Mutating a minibinder against a Streptomyces HD domain-containing protein

The target is an HD domain-containing protein from Streptomyces: MDAATLDWIAGNPPPAADLPPLPADDIAVLVPDSAWFTRPEQAEGLHGISHCARTSVLAFLLARVHDLDGPHTAALCTAAALHDCRRHNDRTDPEHGRRGADWFTEHAEDVLAVLGQDVPLALREEAASAIAVHNLPYDAFGPAQHTAYQRAPHLTDLLKAADCLDRYRLPLKRWWPDLTHLRVTVPDGMLPFAHSLVVHSERARLHGAGHRDALTHAVTTLTR

The starting minibinder is: MLTKEQVREHFKNNPDLRSFKGRYPGYDEIIEETVEELVERVNAGTLKFDFSDEFDVDDFFGF

In silico complex, binder last:
Amino acid sequence: MDAATLDWIAGNPPPAADLPPLPADDIAVLVPDSAWFTRPEQAEGLHGISHCARTSVLAFLLARVHDLDGPHTAALCTAAALHDCRRHNDRTDPEHGRRGADWFTEHAEDVLAVLGQDVPLALREEAASAIAVHNLPYDAFGPAQHTAYQRAPHLTDLLKAADCLDRYRLPLKRWWPDLTHLRVTVPDGMLPFAHSLVVHSERARLHGAGHRDALTHAVTTLTR
Amino acid sequence: MLTKEQVREHFKNNPDLRSFKGRYPGYDEIIEETVEELVERVNAGTLKFDFSDEFDVDDFFGF
């Protein structure tokens, strides 16, 4: 992201006054391995490491807001951390969700070891089902997508909400989060949190921080 | 100065965007709202845009 785009994003914050505090203690930071991405350009791109790692932070908060237990939280955050890693491009790739789900199923042990997560087998299948359909609007689900959705409707709804919230990284307000597309409640306080998460992490990246350090800095700043 | 007609023609000629016509509700409205903001932002100097630039179709439709 260039500095001019980031300055514009930072200058257009969503409303933040009088919002209840978020349950933001001890947020887990999961950073996907660049080798999981199809190309180095994708790993550093619009749907790359920064996006996936921020989506995992947002998923962690949503898991707390929605009272998920530890194993379901781990499944959701793992799904978020790698949900776009099998994209072939940043233009149109309607199959990347299904491709990502198949890839995660095949590589689950290695992925979980790198992320330091413990996800029971049944919940790995739910995470894969959520990844499989995360990239399509609910109104565009065909029979195969509805079948996948029914295996993990709640994890899917939460993953799509977390992914939606990182839309503040995009250069047009028209493309920013529209909660009317979602099937879960997102607390109002998550909007300014998600916006600030983009601003602080991307600013640290522009100043030369690595992906983990940039996101850890942003989380620390926002939870003080 | 960028015009809405120039941007509409650019999006009309984008095969990725055309492939979504009729597939997603509100296609024409989403395209027009994107045209309006892009032109406003470029002409205000708050967005750089080159006609060789590509947009992610997922960004247009709220995935």

Every structure here is predicted, and every statement about binding is inferred from those predictions rather than measured.

What happens when the binder's arginine 41, in helix 3, is changed to histidine? Predicted binding is much weaker. Arg41 rests against the target's Trp8 and hydrogen bonds to the backbone of Pro171. The mutant cannot be placed reliably on the target, perhaps because the shorter histidine makes these contacts less easily.

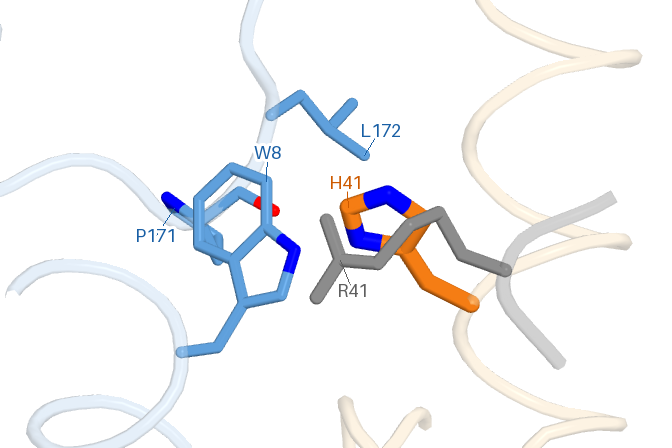
Arginine 41 to histidine near Trp8, Pro171 and Leu172, with the old side chain gray, the new one orange and the target's residues blue. The close-ups each come from a single predicted structure, whose polar contacts are dashed; some don't hold up in repeat predictions, and the text doesn't count them.

What about glutamate 37 to leucine, in the same helix? This is predicted to be severely damaging. Glu37 lies against the target's Leu172 and Lys173 and hydrogen bonds to the backbone of Lys173 and Arg174. Leucine only grazes Leu172 and Arg174, and its lack of a polar tip for those bonds probably explains the loss.

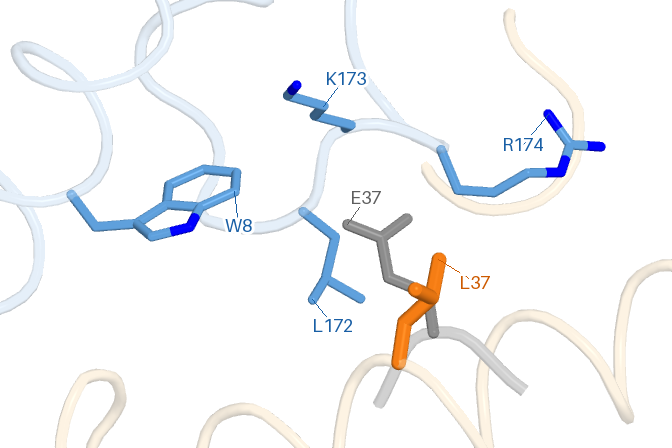
Glutamate 37 to leucine, with the target's Trp8, Leu172, Lys173 and Arg174.

How does aspartate 58 to serine, in helix 4, fare? Predicted affinity is higher, and this mutant becomes the parent sequence. Asp58 forms a salt bridge with the target's Arg87, whereas serine just brushes Arg167. The binder's Val57 also loses a backbone hydrogen bond to Arg91, so the contacts do not explain the gain.

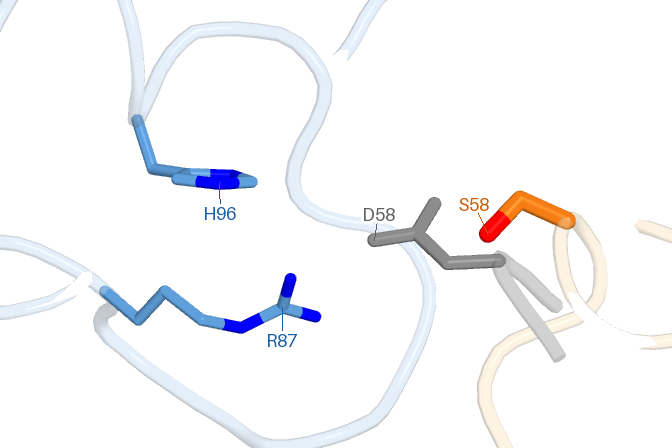
Aspartate 58 to serine, with the target's Arg87 and His96.

What comes of combining glutamate 33 to tyrosine, arginine 41 to histidine and aspartate 59 to serine? The mutant scores far below the parent sequence. It sits differently on the target, with Tyr33 against Leu172 instead of salt-bridged to Arg174. Ser59 keeps none of the aspartate's contacts with Arg167, Leu170 and Trp175, though His41 does reach Trp8 and Pro171. Losing the salt bridges to Arg174 and Arg167 may hurt, but the histidine is already damaging alone.

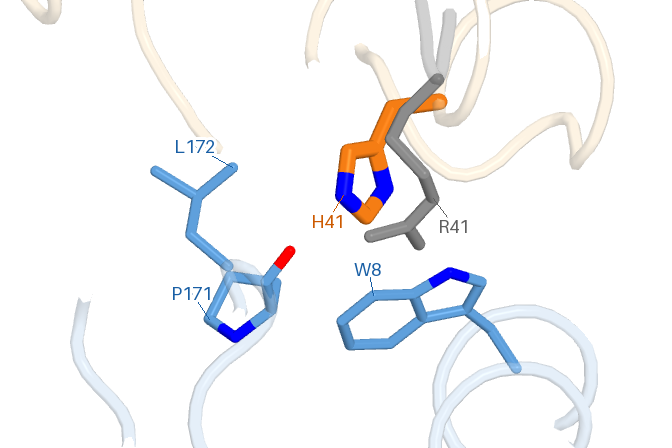
Arginine 41 to histidine, with the target's Trp8, Pro171 and Leu172.

And glutamate 37 to histidine with glutamate 54 to aspartate and phenylalanine 60 to isoleucine? Predicted affinity is far lower. His37 touches the target's Leu172 but makes no hydrogen bonds to the Lys173 and Arg174 backbone. Asp54, in the loop before helix 4, stays against Arg91 without the salt bridge, and Ile60 still meets Trp175. The loss at 37 echoes the leucine mutant, although any of the mutations could contribute.

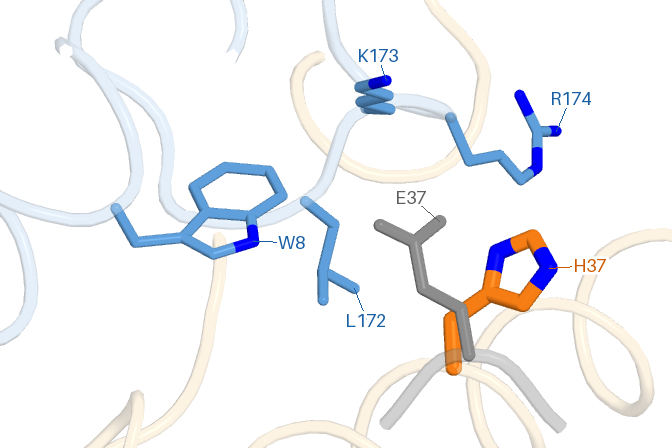
Glutamate 37 to histidine, with the target's Trp8, Leu172, Lys173 and Arg174.

What is the effect of aspartate 16 to alanine, glycine 22 to aspartate and valine 57 to proline? Together they are predicted to be tolerated, and the parent sequence stays. Ala16, in helix 2, still touches the target's Thr92 but gives up a hydrogen bond to it. Pro57 meets Thr92 more lightly than valine does, and loop position 22 has no lasting target contact either way. Contacts gained and lost elsewhere may balance out.

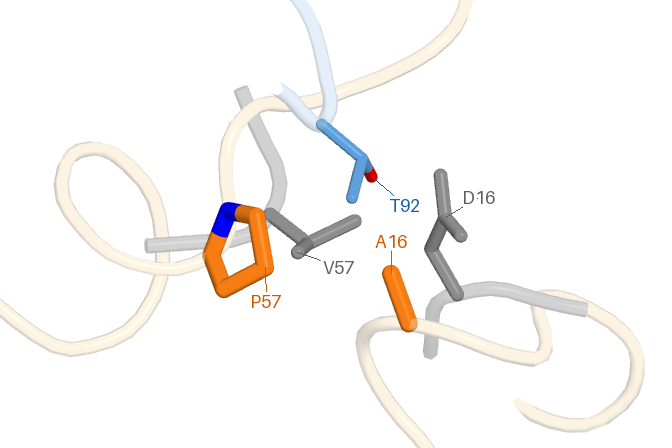
Aspartate 16 to alanine and valine 57 to proline, with the target's Thr92.

How do threonine 34 to serine, valine 57 to proline and phenylalanine 63 to leucine do together? They are predicted to be advantageous and carry forward into a new parent sequence. Thr34 lies against the target's Arg174 and Trp175 and hydrogen bonds to Arg174, while serine bonds to Trp175 instead. Pro57 again only skims Thr92. At the binder's end, Leu63 keeps Pro137 and adds His181 but loses a backbone hydrogen bond to Arg167. The binder's Leu38 and Glu54 also gain contacts, with Leu172 and Asp90 respectively. The credit cannot be assigned to any one mutation.

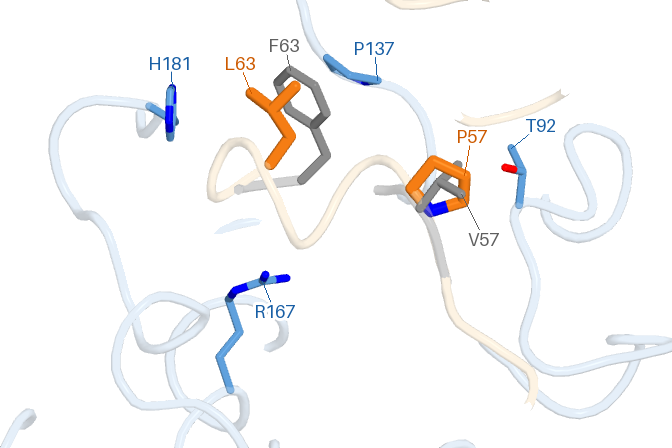
Phenylalanine 63 to leucine and valine 57 to proline, with the target's Thr92, Pro137, Arg167 and His181.

What does glutamate 37 to glutamine do? Predicted binding is essentially unchanged, and the glutamate stays. Gln37 leans on the target's Arg174 rather than Leu172 and Lys173, but preserves the hydrogen bonds to the Lys173 and Arg174 backbone. Set beside leucine and histidine, this suggests that a suitably placed hydrogen bond acceptor matters more here than charge.

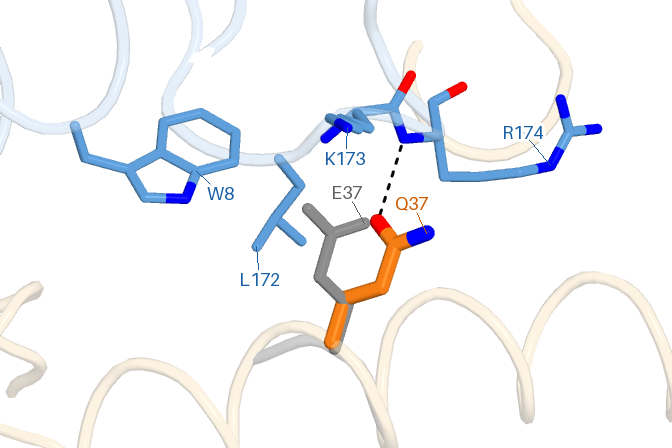
Glutamate 37 to glutamine, with the target's Trp8, Leu172, Lys173 and Arg174.

What about phenylalanine 60 to valine, in helix 4? This mutant scores below the parent sequence. Phe60 packs against the target's Trp175, and its backbone hydrogen bonds to Arg174. Valine keeps the Trp175 contact but not the bond, and the binder's Glu54 lets go of Asp90. A small branched side chain may seat the helix less well.

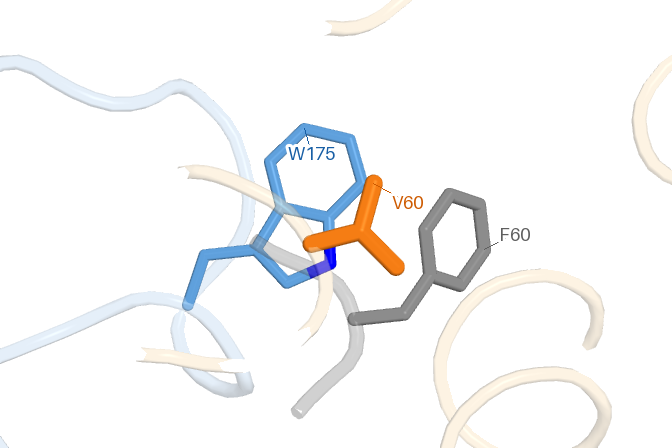
Phenylalanine 60 to valine, with the target's Trp175.

And phenylalanine 60 to tyrosine? Predicted binding is far weaker. Tyr60 still touches the target's Trp175, but the backbone bond to Arg174 disappears and the binder's Asp59 loses its own contact with Trp175. An aromatic ring is apparently not enough, and the added hydroxyl may be hard to accommodate.

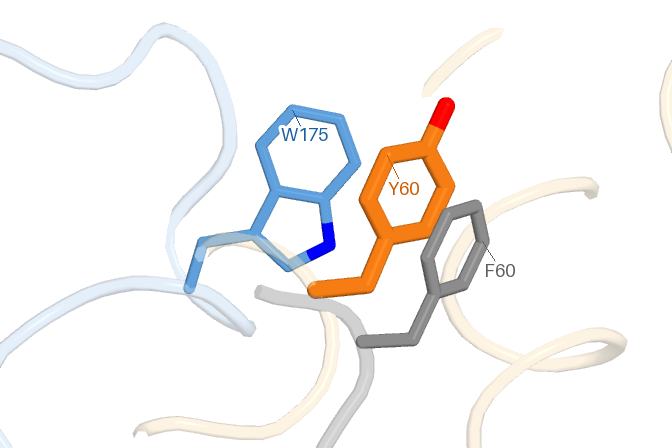
Phenylalanine 60 to tyrosine, with the target's Trp175.

What if aspartate 16 to alanine, phenylalanine 60 to valine and leucine 63 to phenylalanine come together? The mutant scores about level with the parent sequence, which is kept. Val60 again touches the target's Trp175 without bonding to Arg174. Ala16 sits closer against Thr92, Phe63 trades His181 for Asn135 and Leu136 while keeping Pro137, and the binder's Phe11 and Ser34 now pack against Trp175. Since valine alone is damaging, the other mutations seem to compensate, possibly through this added packing.

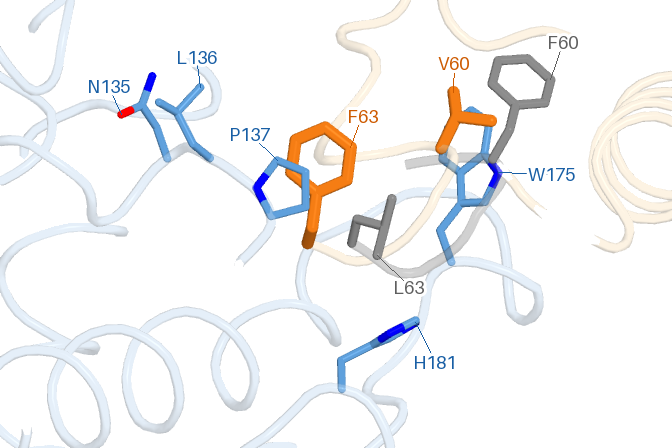
Leucine 63 to phenylalanine and phenylalanine 60 to valine, with the target's Asn135, Leu136, Pro137, Trp175 and His181.

How does phenylalanine 60 to glutamate fare? It is predicted to be highly damaging. No dependable binding arrangement emerges, so its contacts are unknown. A charged carboxylate is probably a poor substitute for a nonpolar ring against the target's Trp175, even with arginines nearby.

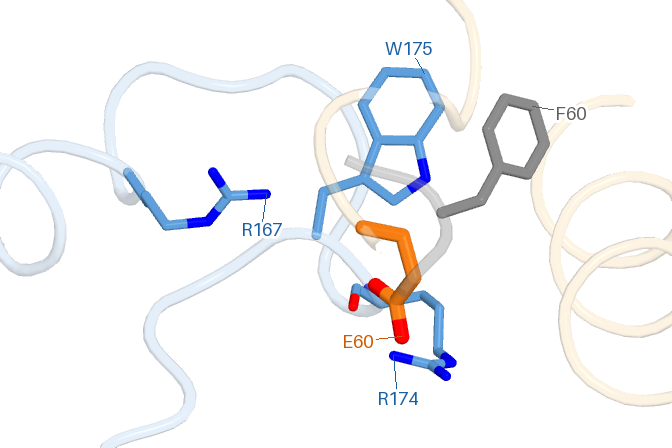
Phenylalanine 60 to glutamate, laid onto the parent's pose, with the target's Arg167, Arg174 and Trp175.

What follows from phenylalanine 20 to glutamine, glutamate 37 to glutamine and leucine 38 to methionine? Predicted affinity falls far below that of the parent sequence. Gln37 keeps its bonds to the target's backbone, Met38 touches Leu172 as leucine does, and position 20 makes no lasting target contact in either form. The binder's Glu54 loses Asp90, but it also does so in a tolerated mutant, so the contacts explain little. Because Gln37 is tolerated alone, suspicion falls on the other mutations. Phe20, in helix 2, might support the binder's own fold.

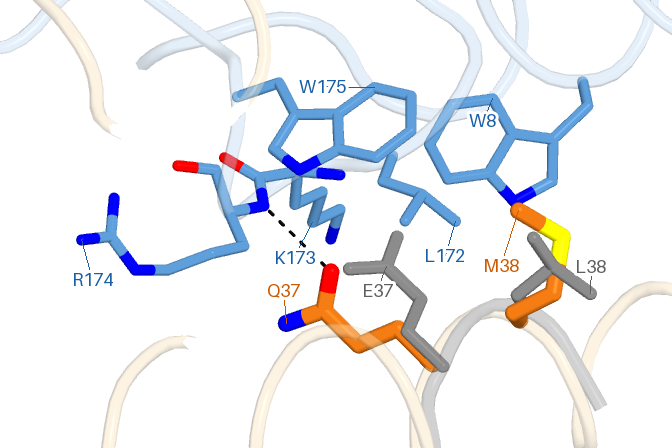
Glutamate 37 to glutamine and leucine 38 to methionine, with the target's Trp8, Leu172, Lys173, Arg174 and Trp175.

What about phenylalanine 55 to leucine, in the loop before helix 4? It is predicted to be tolerated, though not adopted. Both side chains only brush the target's Asp90 and Arg91, so the ring seems dispensable. Elsewhere, the binder's Asp16 gains a salt bridge with Arg91 while Asp59 loses its bridge to Arg167.

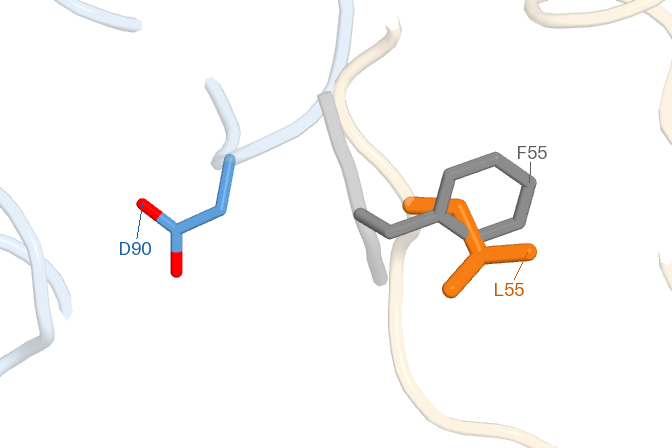
Phenylalanine 55 to leucine, with the target's Asp90.

How do glutamate 33 to methionine, glutamate 54 to glutamine and phenylalanine 55 to tyrosine do together? Predicted binding is much weaker, and the mutant has no trustworthy placement on the target. Glu33 and Glu54 form salt bridges with the target's Arg174 and Arg91, which neutral replacements cannot make. That is a plausible cause, although a cost from Tyr55 cannot be excluded.

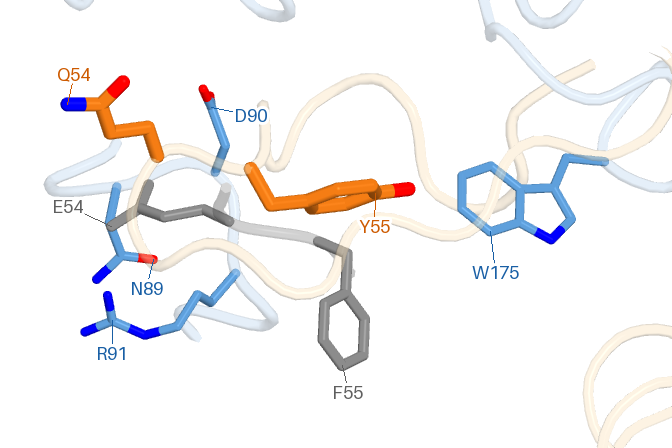
Glutamate 54 to glutamine and phenylalanine 55 to tyrosine, laid onto the parent's pose, with the target's Asn89, Asp90, Arg91 and Trp175.

Which design comes out best overall? It carries threonine 34 to serine, valine 57 to proline, aspartate 58 to serine and phenylalanine 63 to leucine. Its interface is confidently modelled, and its predicted binding is far stronger than at the start.

Its sequence is: MLTKEQVREHFKNNPDLRSFKGRYPGYDEIIEESVEELVERVNAGTLKFDFSDEFDPSDFFGL

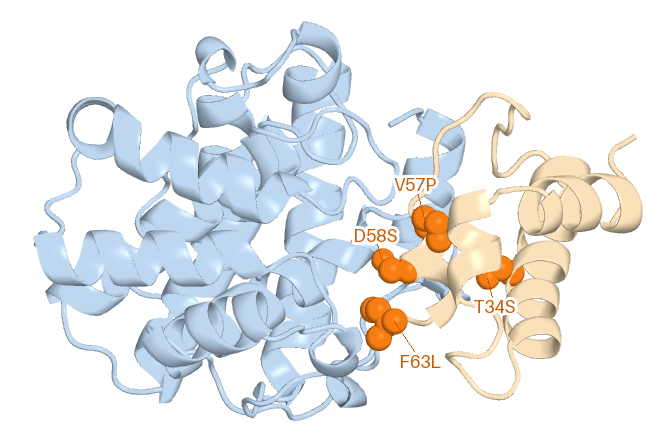
The final complex, with the target pale blue, the binder pale orange and the side chains that differ from the start as orange spheres.

So what does this target want from a binder? The predictions favor a helix that hydrogen bonds to the target's backbone between Pro171 and Arg174, using arginine at binder position 41 and glutamate or glutamine at 37. At 60 they favor phenylalanine against Trp175.

Around these anchors, the best design pairs its Glu33, Glu54, Asp56 and Asp59 with the target's Arg174, Arg91, Arg87 and Arg167, respectively, though none is tested alone. Not every salt bridge helps, since serine scores above aspartate at 58. Positions 55 and 63 appear to accept leucine or phenylalanine, and Ser34 and Pro57 are favored as a set with Leu63.

The predictions argue against histidine at 41, side chains that drop the backbone bonds at 37, and tyrosine, glutamate or uncompensated valine at 60. Less certainly, they discourage removing the charges at 33 and 54 or replacing Phe20 and Leu38 together.